# Nanobody variants against kinesin light chain

The target was kinesin light chain from an unclassified Pseudogymnoascus, possibly a single domain of it.

Target sequence: MANLAATWSQQGRYNKAEQLELQVLDLQKSVLGEKHPDTILAMANLAATYFVQQRYNEAEKLGVDVLSLYQEVLGDKHPDTISAREILMATYKKLGRYDEAKKLESQS

Starting nanobody (VHH), numbered sequentially along the chain: QVQLQESGGGLVQAGDSLRLSCAASGRTSSRYSMGWFRQAPGKEREFVAGINGRGGTAHYADFVKGRFTISRDNVKNTVYLQMNSLKPEDTAVYYCAASVFDLYVGQENAYLYWGQGTQVTVSS

In silico complex, binder last:
Amino acid sequence: MANLAATWSQQGRYNKAEQLELQVLDLQKSVLGEKHPDTILAMANLAATYFVQQRYNEAEKLGVDVLSLYQEVLGDKHPDTISAREILMATYKKLGRYDEAKKLESQS
Amino acid sequence: QVQLQESGGGLVQAGDSLRLSCAASGRTSSRYSMGWFRQAPGKEREFVAGINGRGGTAHYADFVKGRFTISRDNVKNTVYLQMNSLKPEDTAVYYCAASVFDLYVGQENAYLYWGQGTQVTVSS
């Protein structure tokens, strides 16, 4: 299912990608738990789908959780944590919340 | 902050090859997806080729038809676009771009960082 969602993402079929990503996320939460790296990745993929659709408020809500979970599970220096911080910074900038983006940048 | 610098553009004749390079500096990561876009005068910028950070999978626009190859050197933090069998319709400014998303390699909205572009001109 994750590979099919990635294929539809490359084709710009955001509604189909979102549907599969929600199903993958729900399954992974129930099977692996909320703190499992694969579950966090599923959340990050959904946030990316919202971001590319310019649904920045929805991307922000997930992005806050993704960054917090990666920081807890992997630490601040891990490439996935760094990427999650950059995505959330970009999301704040798109929302015009520049002070929040700057605060994240200073923490890195 | 990632800074991208393209090079390798120029004037060539139809049928010739060119290799574009894009050097990344600043906070770089092998996990960034990298892409090439192009914009001809009076046209919208369009996707040419991209390479995912994870797994390094290459993606191509349909008009490429096997003529272009994207590759990356993570030691040099550089991505390349080998352009073979160039046609006059390939004339454009070519932009390198980088994204922290490992999805949506073909979607302009996914790219957070952009170079200033390099001109490729293909004469008949």

All structures and outcomes here were computed predictions, and none was measured in an experiment.

## 1. V100I and V105L

Both replacements were in the binder's CDR3, where V100 packed against target E86 and I87 and V105 grazed target Q10. Predicted affinity was essentially unchanged, and the starting design remained the reference. I100 kept the same partners, while L105 made no lasting contact. The extra carbon at position 100 seemed to fit without adding anything useful.

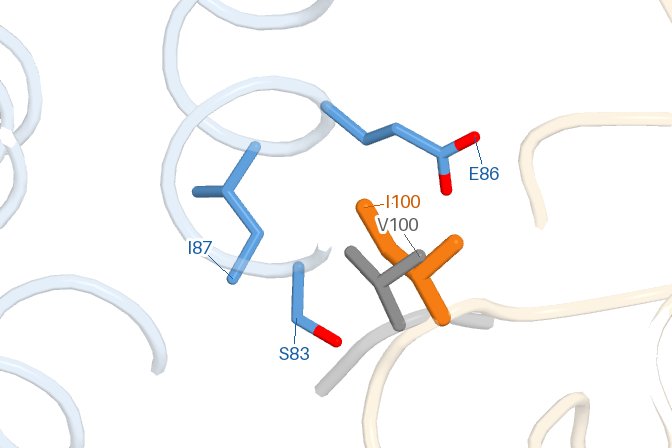
V100I beside target S83, E86 and I87, with the old side chain gray, the new one orange and target residues blue. Only one of the repeated predictions is pictured each time, with dashes for its possible hydrogen bonds; the description keeps to bonds found in a majority of the models.

## 2. Y104N and G106E

In CDR3, Y104 lay against target S9, Y14, T49 and V52 and hydrogen-bonded to T49, while the G106 backbone bonded to target Q10. Predicted affinity decreased, and the variant was dropped. Neither new residue engaged the target steadily, and binder L103 lost its packing on target N45. Asparagine was probably too small to stand in for the ring, though G106E may have shared the cost.

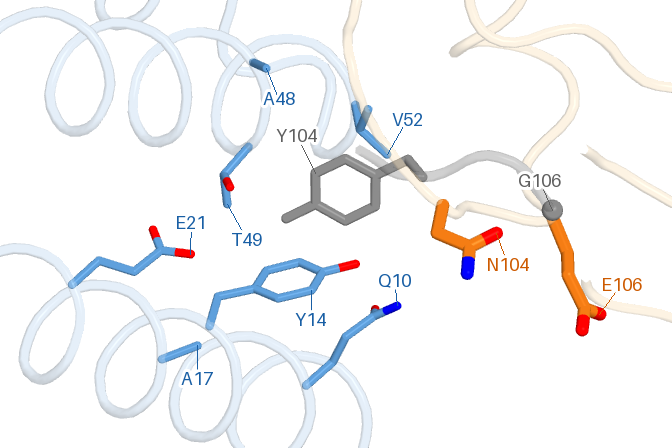
Y104N and G106E with target Q10, Y14, T49 and V52.

## 3. A58T and N109A

A58 in CDR2 had no stable partner, whereas N109 in CDR3 rested on target V52 and hydrogen-bonded to its backbone. The pair left predicted affinity about level and was not kept. T58 stayed out of the interface, and A109 retained the packing without the hydrogen bond, which suggested that the bond contributed little.

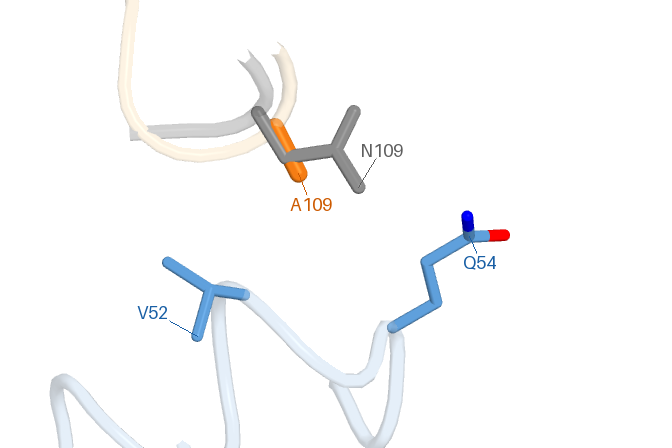
N109A near target V52 and Q54.

## 4. Y104F

This replacement removed only the hydroxyl of binder Y104, the residue hydrogen-bonded to target T49. The result was a decrease in predicted affinity, so tyrosine stayed. F104 packed against target Y14, A48, T49 and V52 but lost the hydrogen bond and the S9 contact. Elsewhere, binder R27 gained a salt bridge to target E86. Because the ring still packed, the hydroxyl appeared to matter in its own right.

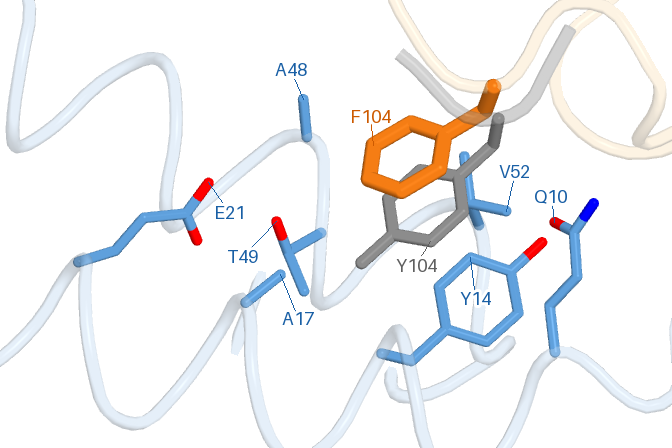
Y104F among target Y14, A48, T49 and V52.

## 5. Y104R and Y113N

Two CDR3 tyrosines were exchanged: Y104, seated among target S9, Y14, T49 and V52, and Y113, which only brushed target E86. Predicted affinity decreased sharply, and the reference stood. Neither R104 nor N113 held a contact, and binder L103 came away from target N45. A flexible, charged side chain likely suited the ring's site poorly, although Y113N was not tested separately.

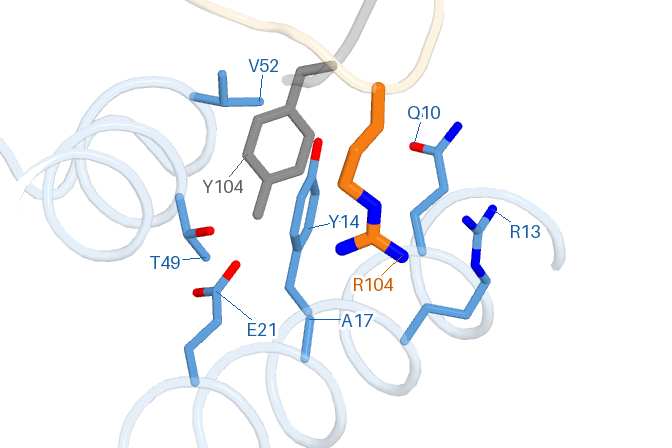
Y104R with target R13, Y14, T49 and V52.

## 6. Y32W and G106S

Y32 in CDR1 hydrogen-bonded to target E86, and binder G106 bonded through its backbone to target Q10. There was no appreciable change in predicted affinity, and neither replacement was retained. W32 packed against E86 instead of bonding to it, and S106 had no persistent partner. Either those hydrogen bonds were worth little, or the larger ring's packing offset their loss.

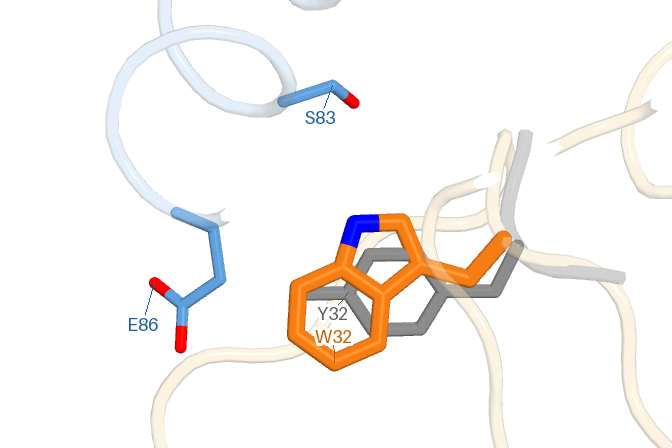
Y32W next to target S83 and E86.

## 7. R31W and A110V

R31 in CDR1 leaned on target P79 and formed a salt bridge with D80, while A110 in CDR3 scarcely reached target V52. Predicted affinity held roughly steady, leaving the reference in place. W31 spread over target P79, I82 and S83, and V110 packed against V52. Binder R27 gained a salt bridge to target E86, but binder L112 lost target F51. These gains may have balanced the lost packing and D80 pairing.

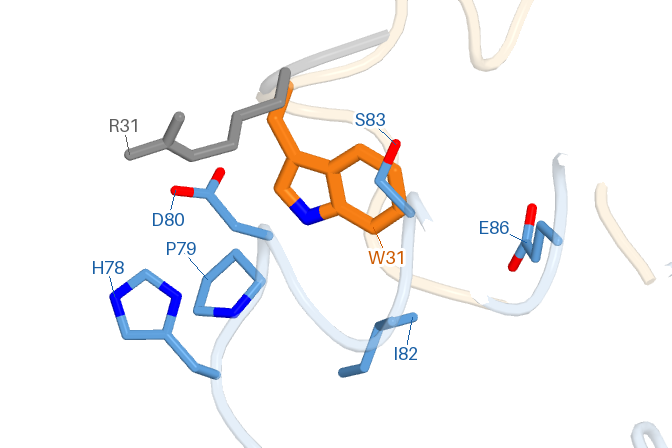
R31W with target P79, D80, I82 and S83.

## 8. R31K and Y104D

Lysine preserved the charge of binder R31, the partner of target D80. Aspartate replaced the binder's Y104 ring, which sat against target S9, Y14, T49 and V52. A large decrease in predicted affinity followed, and the variant was discarded. Its placement on the target was too uncertain for contacts to explain the result. Putting a short acid in the ring's site was a plausible cause, but was not isolated.

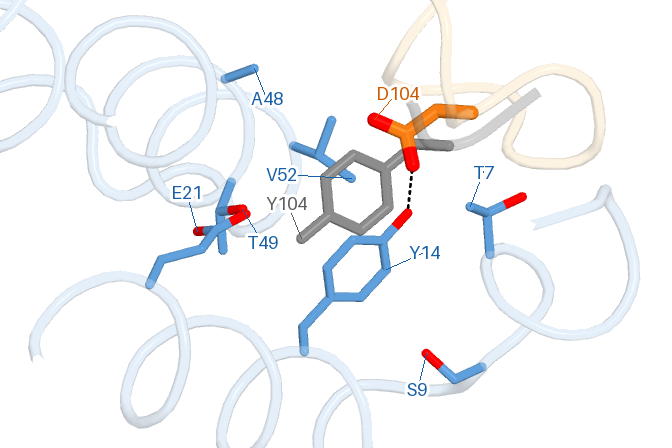
Y104D with target S9, Y14, T49 and V52.

## 9. R31H and L103T

Binder R31 contacted target P79 and D80, and L103 in CDR3 packed against target A6 and N45. Predicted affinity barely moved, so the reference was retained. H31 kept P79 without the salt bridge, and T103 only skimmed target N45 and A48. Neither the charge at 31 nor the leucine's bulk at 103 seemed essential.

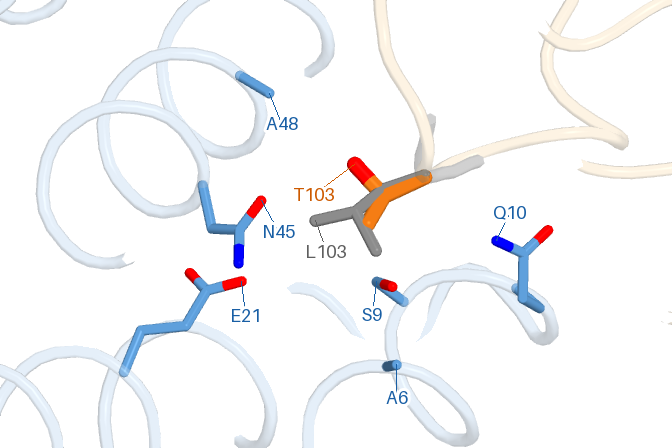
L103T near target A6, N45 and A48.

## 10. G106D

Binder G106, with no side chain, met the target through a backbone hydrogen bond to Q10. With aspartate there, predicted affinity increased, and this variant became the reference. D106 formed a salt bridge with target R13 in place of the Q10 bond, and that charge pairing was the likely source of the gain. Glutamate had made no such bridge in variant 2, but the accompanying Y104N clouded the comparison.

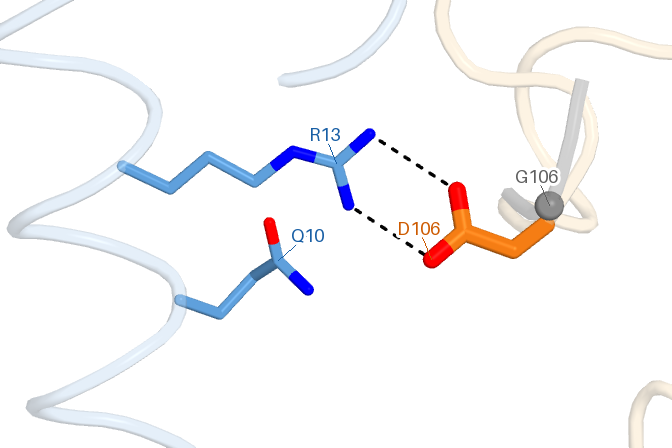
G106D beside target Q10 and R13.

## 11. D106L and L112I

In the reference's CDR3, D106 paired with target R13 and L112 lay against target F51 and A90. Predicted affinity decreased steeply, and both replacements were rejected. I112 kept the same partners, while L106 lost the salt bridge and merely grazed target Q10. Binder L103 regained target A6, and Y104 packed on and bonded to target S9, without compensating. The contacts pointed to the lost charge pair, though a cost from isoleucine could not be excluded.

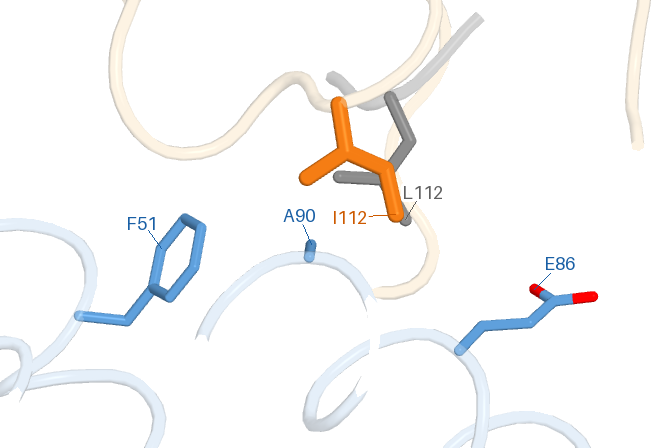
L112I with target F51, E86 and A90.

## 12. Y104A

Binder Y104, now packed against target R13, Y14, T49 and V52 and still bonded to T49, was cut back to a methyl side chain. This alone greatly decreased predicted affinity and was not carried forward. A104 had no stable contact, and the binder shifted on the target. Binder L103 lost target N45, D106 lost target R13, and Q107 traded its hydrogen bond to target Y14 for packing. The tyrosine apparently also held its neighbours in position.

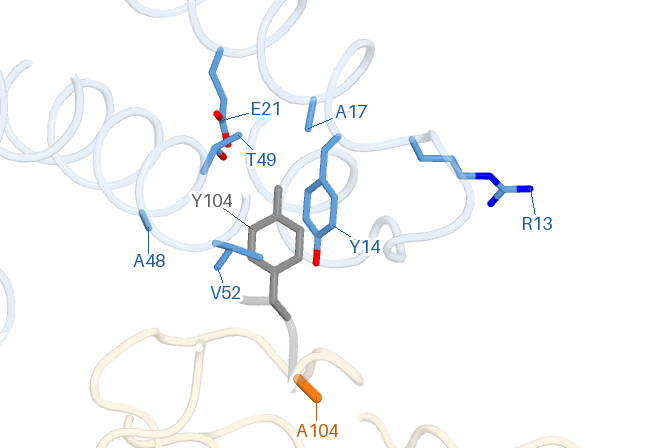
Y104A among target R13, Y14, T49 and V52.

## 13. Y104R and Q107R

Arginines replaced binder Y104, which contacted target R13, Y14, T49 and V52, and Q107 in CDR3, which hydrogen-bonded to target Y14. The variant showed a large decrease in predicted affinity and was set aside. R104 found no steady partner, and R107 touched Y14 and V52 only lightly. Binder D106 lost its salt bridge, and N109 its packing on target V52. Positive charge near target R13 may have compounded the loss of the ring.

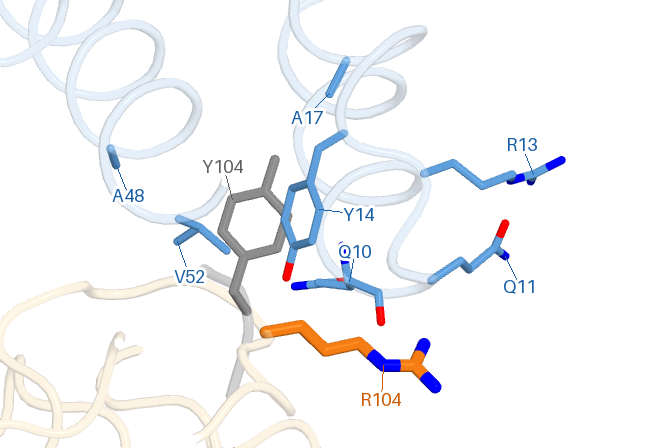
Y104R with target Q10, R13, Y14 and V52.

## 14. V100A and L112Y

Binder V100, against target E86 and I87, was made smaller, and binder L112, against target F51 and A90, was made larger. Together they increased predicted affinity, giving a new reference that also carried D106. A100 packed on target S83 and I87, Y112 kept A90 but not F51, and binder Y104 gained target A48. Redistributing bulk may have let CDR3 settle more favorably, but neither replacement could be credited alone.

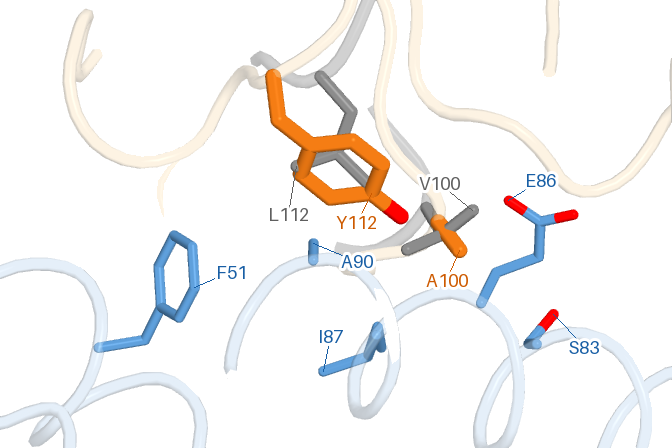
V100A and L112Y with target F51, S83, E86, I87 and A90.

## 15. Y104K and Q107V

Binder Y104 was nested among target R13, Y14, A48, T49 and V52, and binder Q107 hydrogen-bonded to Y14. Predicted affinity decreased by a wide margin, and the reference was unchanged. K104 made only glancing contact with target A6, T7, S9 and Q10, while V107 packed on Y14. Binder L103 gained target A48, and N109 bonded to target Y56. Lysine probably could not reproduce the ring's flat packing surface, and losing the bond at 107 may have added to the penalty.

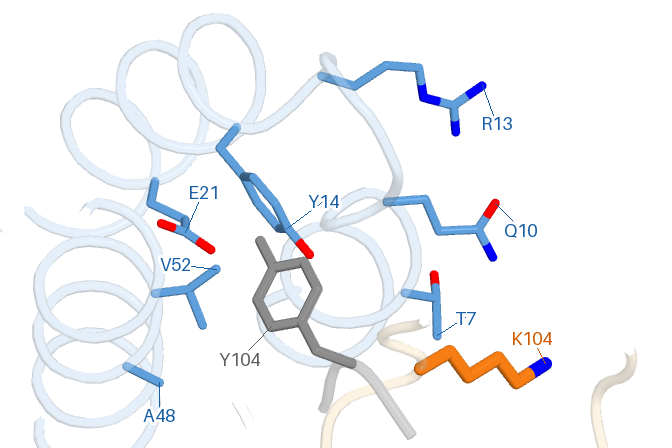
Y104K near target T7, Q10, Y14 and V52.

## 16. Y32H and Q107D

Binder Y32 packed against and hydrogen-bonded to target E86, and binder Q107 bonded to target Y14. Predicted affinity increased, and both replacements were kept. H32 preserved the E86 contacts, while D107 hydrogen-bonded to target Q10 as well as Y14. The added bond, and perhaps more negative charge near target R13, offered a likely explanation, although the two replacements were not separated.

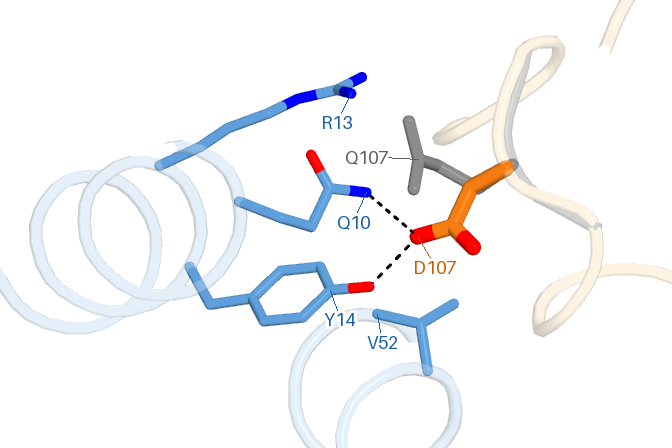
Q107D beside target Q10, R13, Y14 and V52.

## The final design

Variant 16 was the best overall, carrying Y32H, V100A, G106D, Q107D and L112Y. Its interface was modelled with confidence, and its predicted affinity was far above that of the start.

Final sequence: QVQLQESGGGLVQAGDSLRLSCAASGRTSSRHSMGWFRQAPGKEREFVAGINGRGGTAHYADFVKGRFTISRDNVKNTVYLQMNSLKPEDTAVYYCAASAFDLYVDDENAYYYWGQGTQVTVSS

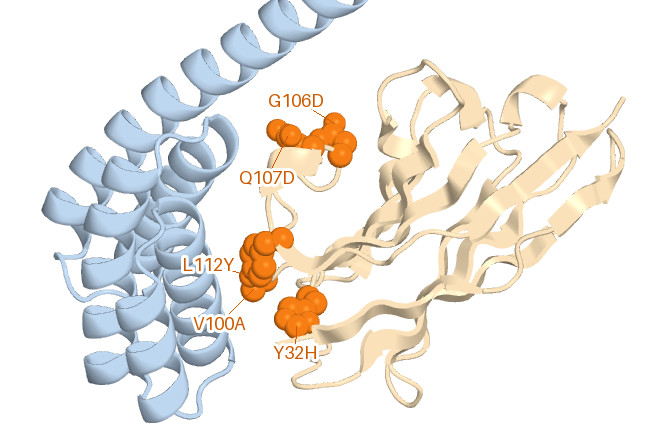
The whole final complex, with the target pale blue, the binder pale orange and side chains that differ from the start as orange spheres.

## What the predictions favored

CDR3 carried most of the interface, and the predictions favored tyrosine at binder position 104, with its ring against target R13, Y14, A48, T49 and V52 and a hydrogen bond to T49. Nearby, they favored aspartate at 106 to pair with target R13. Aspartate at 107, bonded to target Q10 and Y14, was favored together with histidine at 32, which kept hold of target E86.

A small residue at binder position 100 and tyrosine at 112 were favored as a pair. In the final model, both hydrogen-bonded to target E86, A100 through its backbone. Binder F101 packed on target A48, F51 and I87, and binder R54 paired with target D80, but neither was varied. Binder positions 31, 103 and 109 tolerated lost contacts in paired replacements.

The main thing to avoid was replacing binder Y104: predicted affinity decreased even with phenylalanine, and greatly in variants with alanine or a charged residue there. Leucine at 106 and arginine or valine at 107 also appeared only in disfavored variants, though always alongside another replacement. Overall, the predictions favored an intact tyrosine anchor with short acidic side chains beside it, facing target Q10, R13 and Y14.